# Fitting a nanobody to acylphosphatase

How does a binder cover greasy side chains while satisfying the charges beside them? That is the problem at this site on acylphosphatase from Secundilactobacillus paracollinoides, where helices place methionine and leucine among arginines and a glutamate, next to a serine- and proline-rich loop. Every structure and outcome here is a computational prediction, and none comes from an assay.

Target sequence: MASQLISVVGRVQGVGFRWSTKRMADELNVTGWVKNERDGTVSVLAQADSETLATFVAGLKRSPSPYAVVDAVHVKPITAPVWHEFNITN

Starting nanobody: QVQLVESGGGLVQAGGSLKVSCAASGRTSSKFDMAWFRQAPGKEREFVSGIRFFGKTYYADSVKGRFTISRDNTKNTVSLQMDSLKPEDTAVYYCAAATGFVPDLSPLSSYAYWGQGTQVTVSS

A model of the two together, with the target as the first chain:
Amino acid sequence: MASQLISVVGRVQGVGFRWSTKRMADELNVTGWVKNERDGTVSVLAQADSETLATFVAGLKRSPSPYAVVDAVHVKPITAPVWHEFNITN
Amino acid sequence: QVQLVESGGGLVQAGGSLKVSCAASGRTSSKFDMAWFRQAPGKEREFVSGIRFFGKTYYADSVKGRFTISRDNTKNTVSLQMDSLKPEDTAVYYCAAATGFVPDLSPLSSYAYWGQGTQVTVSS
């Protein structure tokens, strides 16, 4: 069980990115949240085992939405409270 | 653009096995959710099996336990191993690819790219 804070840079807001990210997370059994940031990036808290997190990050890099353009994905290990589902938040 | 080419169809007796394959050109198949559909004469095209870009597999209830979908990233192919074939499995089998994550693998509308189909005929 690990927690990662992920920052996604690109054309990632207003393009279905958060919804698609939630669907991918639910199917992978990743918990946490996804939100739009004021600077135009998308932030993700992701919790799962390390192998699952690597798969989830690979999905973000390939873009979970056909309308998004992902320029960069930055990952930071963190300590966070345990989440039991994956939520879209603001 | 992606081109999908199916192969491996043919005639087989009931109880037999057959493997159909789908080769992708252009982008690698590892970037797509991929699926097999089939269409029997007089029926609508129906979902058979799918594989997520991350490897998770899904099957229609009618084929579960008999069919196995797999991906070979080195050959850029997706295959469907069909065992214990029945006459009702007779259909044209189509390979399909989605460019991004789709919430449900079963609808035809989830897929942007389609192959030409390969005929599978199961004699009784």
């Amino acid at each position: 069980m690990a927690s990662q804070l992920i920052s996604v840079v690109g054309r990632v807001q207003g393009v279905g990115f958060r919804w698609s990210t939630k669907r991918m997370a639910d199917e992978l059994n990743v918990t946490g949240w996804v939100k739009n940031e004021r600077d135009g990036t998308v932030s993700v808290l992701a919790q799962a085992d390390s192998e699952t997190l690597a798969t989830f990050v690979a999905g973000l890099k390939r873009s979970p939405s056909p309308y998004a353009v992902v320029d960069a994905v930055h990952v930071k290990p963190i300590t966070a409270p345990v989440w039991h589902e994956f939520n879209i938040t603001n | 653009q992606v081109q999908l080419v199916e192969s491996g169809g043919g005639l087989v007796q009931a109880g037999g096995s057959l493997k159909v394959s789908c080769a992708a050109s252009g982008r690698t198949s590892s970037k797509f959710d991929m699926a097999w559909f089939r269409q029997a004469p007089g029926k609508e095209r129906e979902f058979v099996s799918g594989i997520r870009f991350f490897g998770k597999t899904y099957y229609a209830d009618s084929v579960k336990g008999r069919f196995t979908i797999s991906r070979d990233n080195t050959k850029n192919t997706v295959s469907l191993q069909m065992d214990s074939l029945k006459p009702e499995d007779t259909a044209v089998y189509y390979c399909a690819a989605a460019t991004g994550f789709v919430p449900d693998l079963s609808p035809l509308s989830s897929y942007a790219y389609w192959g030409q189909g390969t005929q599978v005929t199961v004699s009784s």

Numbering is sequential along each chain. Initially, the binder's CDR2 loop sets Phe53 and Phe54 against the helices, while its Arg52 and Tyr58 engage target Glu27. In CDR3, Phe101 covers target Arg23, Met24, Glu27 and Pro64.

## Phenylalanine 53 to leucine

Problem: Is binding lower or higher after changing phenylalanine 53 to leucine?

Solution: Lower, by prediction. Phe53 rests on target Met24, Gly59 and Arg62, whereas the variant has no reliable placement. Leucine may cover this patch less well than a flat ring.

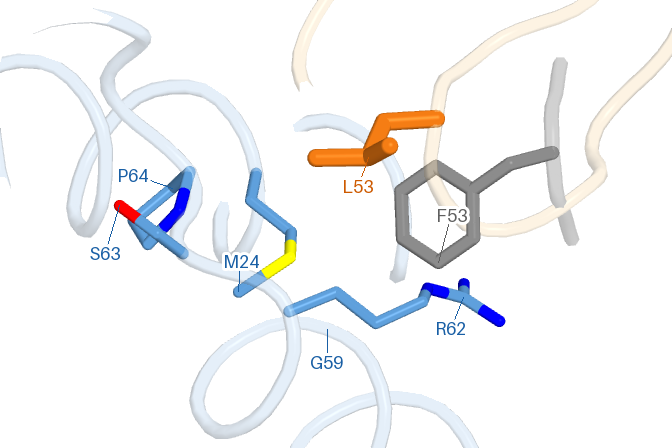
Phenylalanine 53 (gray) to leucine (orange), with target Met24, Gly59 and Arg62 (blue). In every panel, a dashed line is a polar contact in that particular model; the text counts only contacts that most of the models share.

## Tyrosine 58 to lysine, proline 103 to asparagine

Problem: Which better describes this variant, stronger or weaker than the current lead?

Solution: A stronger predicted binder, and the new lead. Position 58 gives up its hydrogen bond to target Glu27, but Asn103 in CDR3 bonds to target Arg23, which proline only grazed. The binder shifts, bringing Phe53 onto target Ser63 and Pro64, and Phe54 onto target Met24. Neither change can be credited alone.

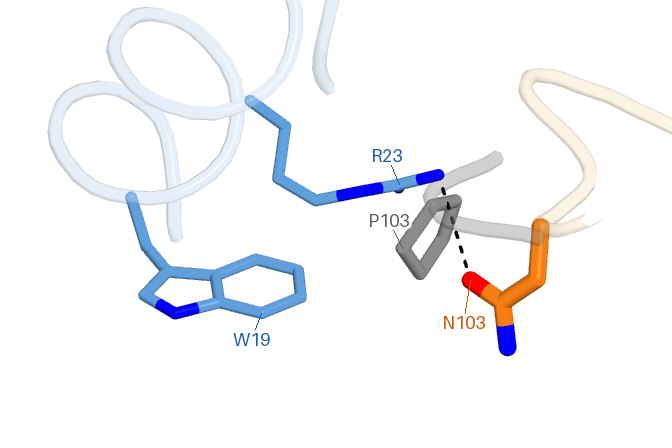
Proline 103 to asparagine, with target Trp19 and Arg23.

## Serine 29 to tyrosine, serine 30 to arginine, lysine 58 to arginine

Problem: Would these changes hurt how the binder sticks?

Solution: No real effect is predicted, so the lead stays. Before and after, positions 29 (CDR1) and 58 lack lasting contacts, and position 30 only brushes target Arg62.

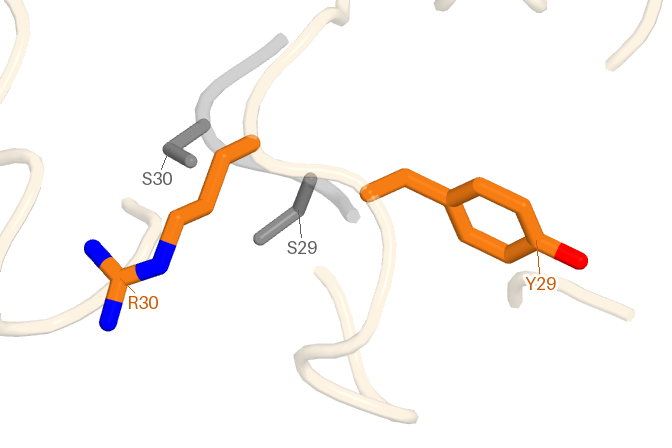
Serine 29 to tyrosine and serine 30 to arginine, with no target residue near enough to draw.

## Phenylalanines 53 and 101 to methionine

Problem: Is this variant predicted to improve on the current lead?

Solution: No, it is a step backward. Both rings lean on target Met24, with Phe101 also against target Arg23. With flexible methionines replacing them, no dependable complex emerges.

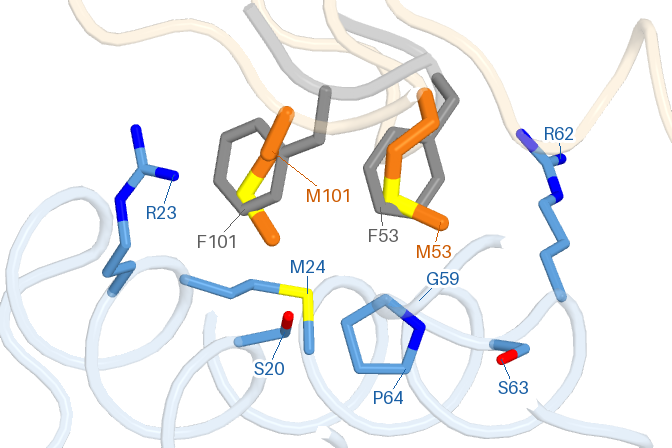
Phenylalanines 53 and 101 to methionine, with target Arg23, Met24 and Arg62.

## Phenylalanine 53 to asparagine, phenylalanine 54 to tyrosine, phenylalanine 101 to leucine

Problem: Does this combination tend to improve or spoil binding?

Solution: It is predicted to spoil it. Asn53 trades nonpolar contact for hydrogen bonds to target Arg62 and Ser63, and Tyr54 bonds to target Glu27. Leu101 leaves the helix for target Ser65, Pro66 and Tyr67. The new polar contacts apparently cannot repay the lost coverage.

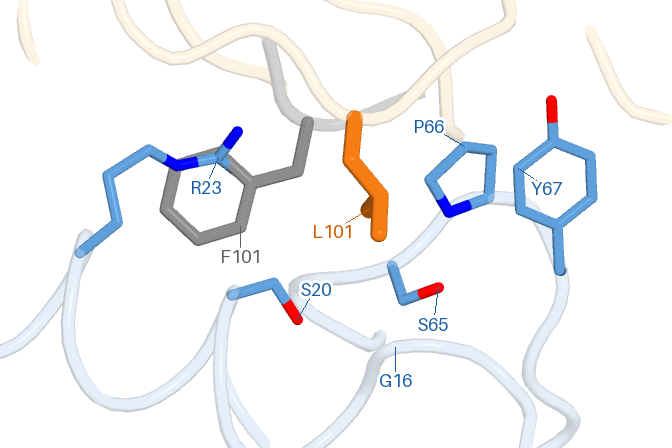
Phenylalanine 101 to leucine, with the old binder laid onto the new pose near target Ser65, Pro66 and Tyr67.

## Phenylalanines 54 and 101 to tyrosine

Problem: Is binding lower or higher with these tyrosines?

Solution: Far lower, as computed. Phe54 touches target Met24 and Leu28, and Phe101 target Arg23 and Met24, but the variant cannot be placed with confidence. Burying hydroxyl groups here may be costly.

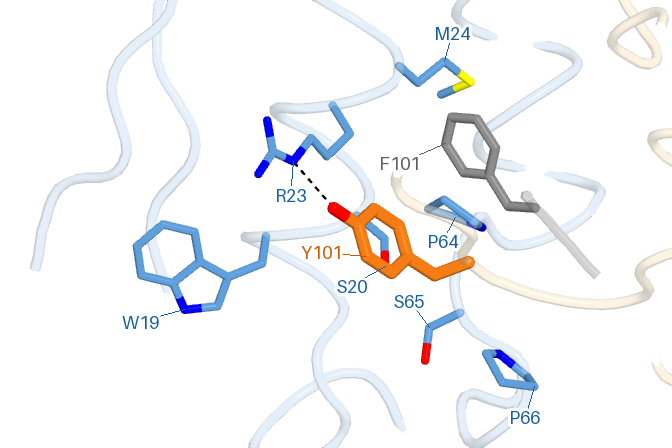
Phenylalanine 101 to tyrosine, with target Arg23, Met24 and Pro64.

## Phenylalanine 101 to methionine

Problem: Does phenylalanine 101 to methionine alone give a stronger or weaker binder?

Solution: A weaker one, by prediction. Met101 keeps the contacts with target Arg23 and Met24, including the backbone hydrogen bond, while binder Lys56 leaves target Leu28. The contacts explain little of this loss.

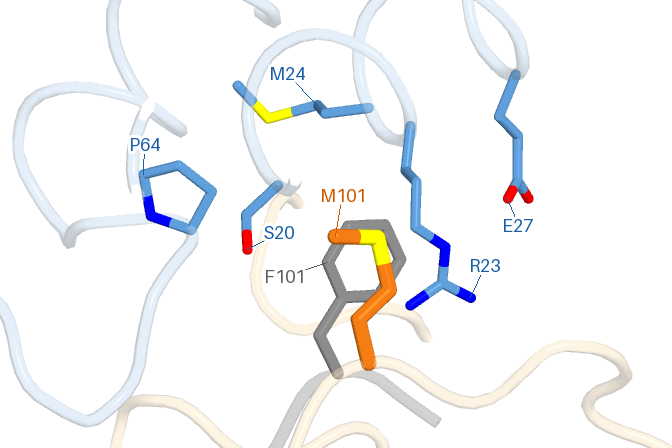
Phenylalanine 101 to methionine, with target Arg23, Met24 and Glu27.

## Lysine 31 to leucine, lysine 58 to arginine, asparagine 103 to valine

Problem: Would these changes hurt binding?

Solution: No, they are predicted to help, and all are carried forward. In CDR1, where lysine only skimmed the surface, Leu31 hydrogen-bonds through its backbone to target Arg62. Val103 lies against target Arg23 instead of bonding to it, and Arg58 makes no lasting contact.

The binder shifts: Phe32 settles onto target Met24, Gly59 and Arg62, while Phe53 leaves target Met24, Ser63 and Pro64. Removing a positive charge near target Arg62 may contribute, though that change is not isolated.

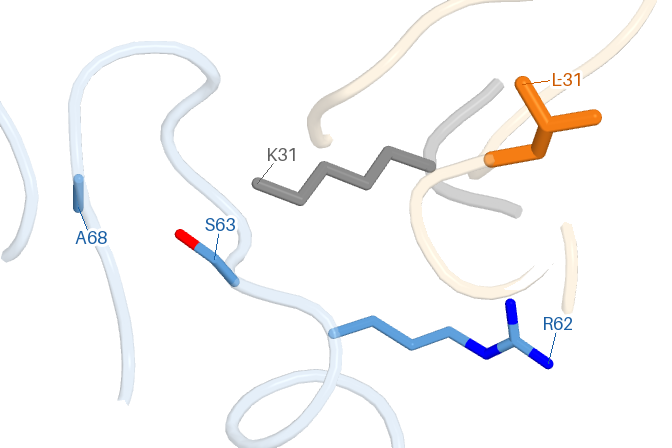
Lysine 31 to leucine, with target Arg62, Ser63 and Ala68.

## Serine 30 to arginine

Problem: Is serine 30 to arginine predicted to improve on the current lead?

Solution: Yes, and it is kept. Serine makes no lasting contact, but arginine reaches the backbone of target Pro66 and Ala68 with hydrogen bonds. It found no such partners in the earlier combination, so the shifted pose probably brings them within range.

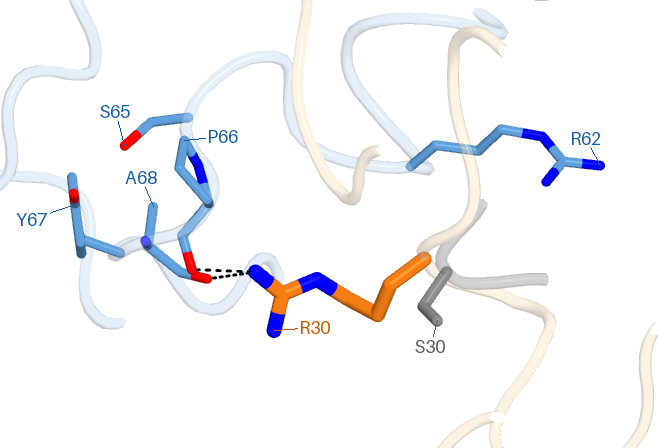
Serine 30 to arginine, with target Pro66 and Ala68.

## Arginine 30 to leucine

Problem: Does arginine 30 to leucine improve or spoil binding?

Solution: It spoils predicted binding. Leucine's side chain cannot donate hydrogen bonds, and the links to target Pro66 and Ala68 vanish. Binder Ser29 also loses its backbone bond to target Arg62.

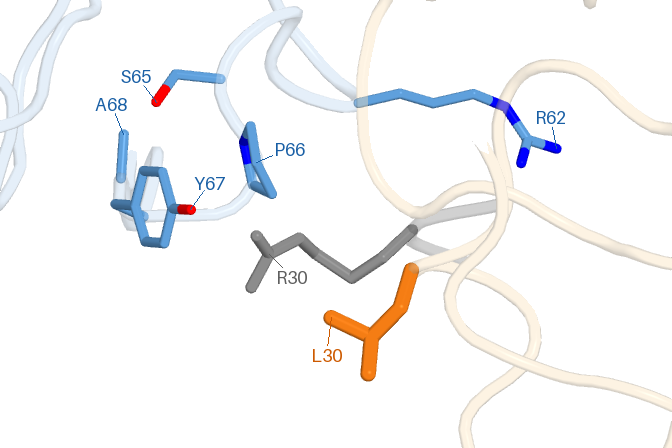
Arginine 30 to leucine, with target Arg62, Pro66 and Ala68.

## Arginine 30 to serine, leucine 31 to lysine, threonine 99 to valine

Problem: Is binding lower or higher after these changes?

Solution: Far lower, as modelled, with no trustworthy pose. The variant removes the arginine that holds the target loop and restores a charge at position 31, which sits by target Arg62. Thr99 in CDR3 hardly meets that loop, so valine's share is unclear.

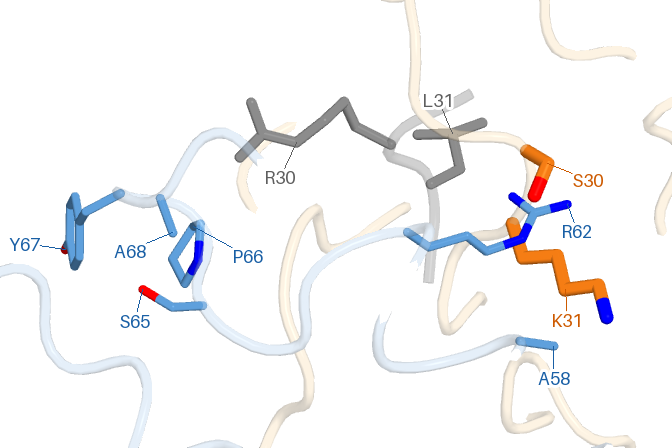
Arginine 30 to serine and leucine 31 to lysine, laid onto the earlier pose near target Arg62, Pro66 and Ala68.

## Phenylalanine 53 to methionine

Problem: Does phenylalanine 53 to methionine make a stronger or weaker binder?

Solution: Neither; predicted binding is about equal, and the lead stays. Met53 keeps contact with target Arg62 but not Ala58. With binder Phe32 now covering target Met24, this ring may matter less.

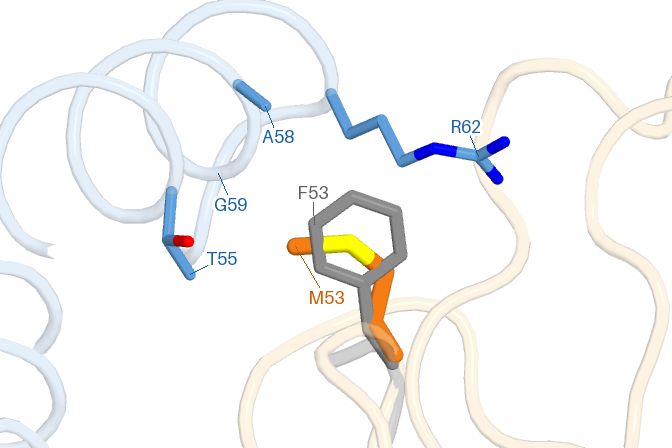
Phenylalanine 53 to methionine, with target Ala58 and Arg62.

## Phenylalanine 32 to histidine, lysine 56 to histidine, phenylalanine 101 to arginine

Problem: Would this combination hurt how the binder sticks?

Solution: Yes, it is predicted to hurt badly, leaving no credible placement. It replaces both phenyl rings on target Met24 and Pro64, and the CDR2 lysine that salt-bridges to target Glu27. Arg101 might also repel target Arg23.

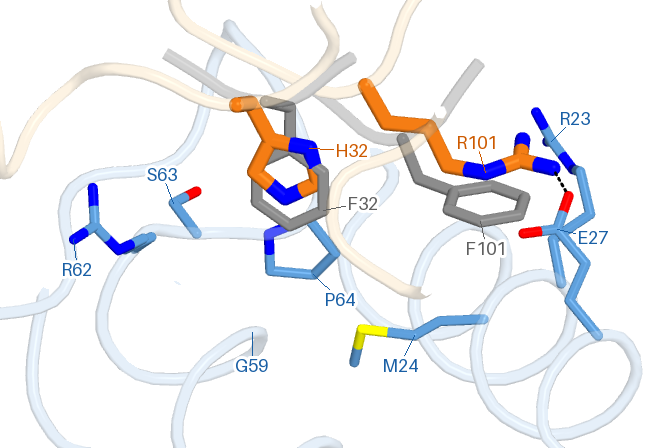
Phenylalanine 32 to histidine and phenylalanine 101 to arginine, with target Arg23, Met24 and Pro64.

## Phenylalanine 101 to methionine, on the current lead

Problem: Is phenylalanine 101 to methionine predicted to improve this lead?

Solution: Yes, greatly, and it is kept. Met101 preserves the contacts with target Arg23, Met24, Glu27 and Pro64, and the backbones of Met101 and Val102 gain hydrogen bonds to target Arg23. The gain comes even though binder Arg52 and Arg71 approach like charges and Ser29 loses its bond to target Arg62.

This same change hurt earlier. In the present pose, a flexible side chain may let CDR3 settle closer.

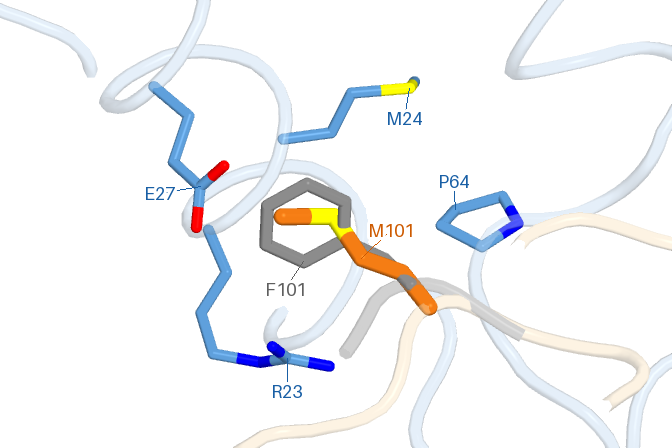
Phenylalanine 101 to methionine, with target Arg23, Met24, Glu27 and Pro64.

## Serine 29 to alanine, phenylalanine 53 to histidine, valine 102 to isoleucine

Problem: Do these changes improve or spoil binding?

Solution: They severely spoil predicted binding, and the pose becomes uncertain. Ser29 scarcely meets the target, but Phe53 covers target Thr55, Ala58, Gly59 and Arg62. Histidine may be too polar there, or bulkier Ile102 may disturb the backbone bond to target Arg23.

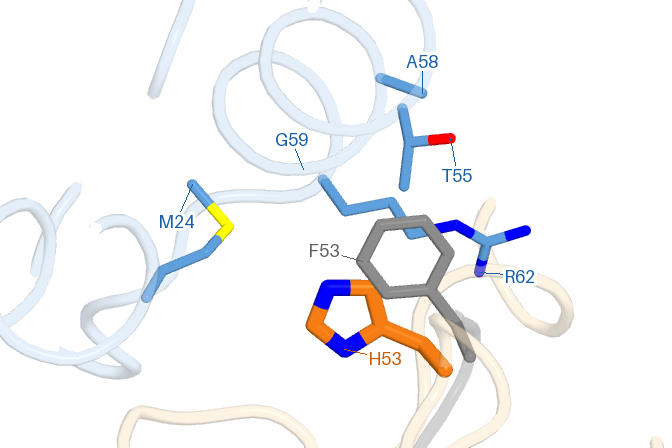
Phenylalanine 53 to histidine, laid onto the earlier pose near target Thr55, Ala58, Gly59 and Arg62.

## Arginine 30 to histidine, phenylalanine 54 to valine, valine 102 to alanine

Problem: Is binding lower or higher in this variant?

Solution: Far lower, by prediction. Shorter His30 loses arginine's bonds to the backbone of target Ser65 and Ala68. Val54 still touches target Leu28 and Thr55 but exchanges Glu27 for Met24, and Ala102 retains its backbone bond. Lost reach and lost bulk are both plausible causes.

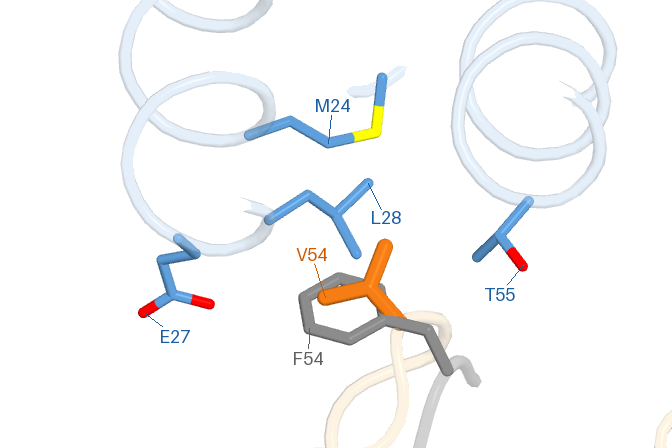
Phenylalanine 54 to valine, with target Met24, Glu27, Leu28 and Thr55.

## Arginine 30 to lysine, phenylalanines 32 and 54 to tyrosine

Problem: Is this variant stronger or weaker than the current lead?

Solution: Much weaker, as computed. Lys30 bonds to the backbone of target Pro66 instead of Ser65 and Ala68. Tyr32 leaves target Met24 and bonds to the backbone of target Gly59, while Tyr54 bonds to target Glu27. Binder Phe53 slips off target Ala58 and Gly59. The added hydrogen bonds seemingly cannot offset the disturbed fit.

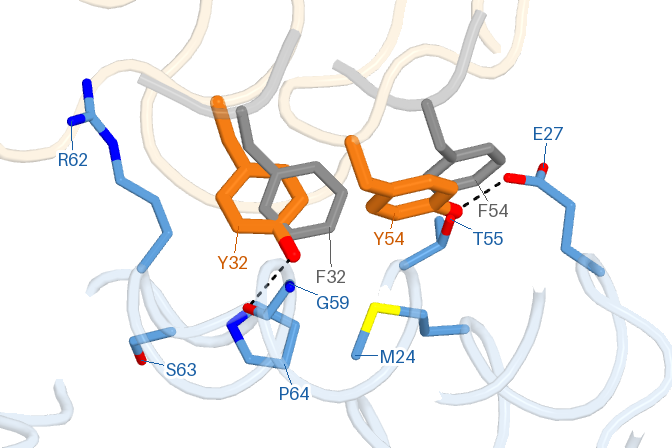
Phenylalanines 32 and 54 to tyrosine, with target Met24, Glu27 and Gly59.

## What this target wants

The best design, predicted to bind far better than the start, carries serine 30 to arginine, lysine 31 to leucine, tyrosine 58 to arginine, phenylalanine 101 to methionine and proline 103 to valine.

Final sequence: QVQLVESGGGLVQAGGSLKVSCAASGRTSRLFDMAWFRQAPGKEREFVSGIRFFGKTRYADSVKGRFTISRDNTKNTVSLQMDSLKPEDTAVYYCAAATGMVVDLSPLSSYAYWGQGTQVTVSS

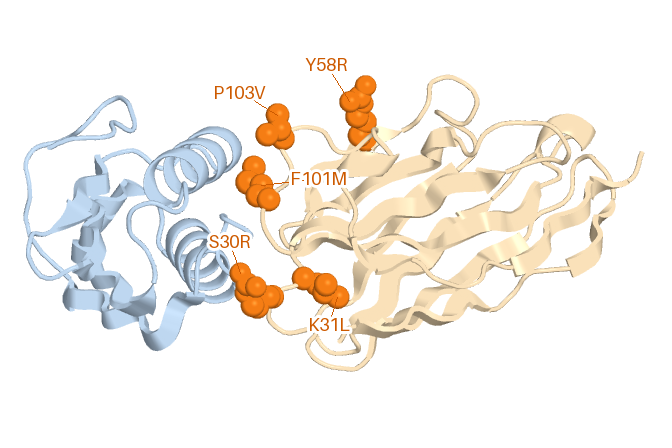
The final complex, with the target pale blue, the binder pale orange and side chains that differ from the start as orange spheres.

The predictions favor nonpolar coverage of target Met24, Leu28, Gly59 and Pro64, supplied by binder Phe32, Phe53, Phe54 and Met101. Methionine can stand in at 53 in one lead, and its advantage at 101 depends on the surrounding design.

Around that core, they favor arginine at binder position 30 to reach the target loop's backbone, and a salt bridge from Arg52 to target Glu27. The binder's own backbone serves the target's arginines, with Leu31 bonding to target Arg62, and Met101 and Val102 to target Arg23.

They argue against shortening binder residue 30, and against polar or charged side chains at 32, 53, 54 and 101, even tyrosine, although those polar changes appear only in combinations.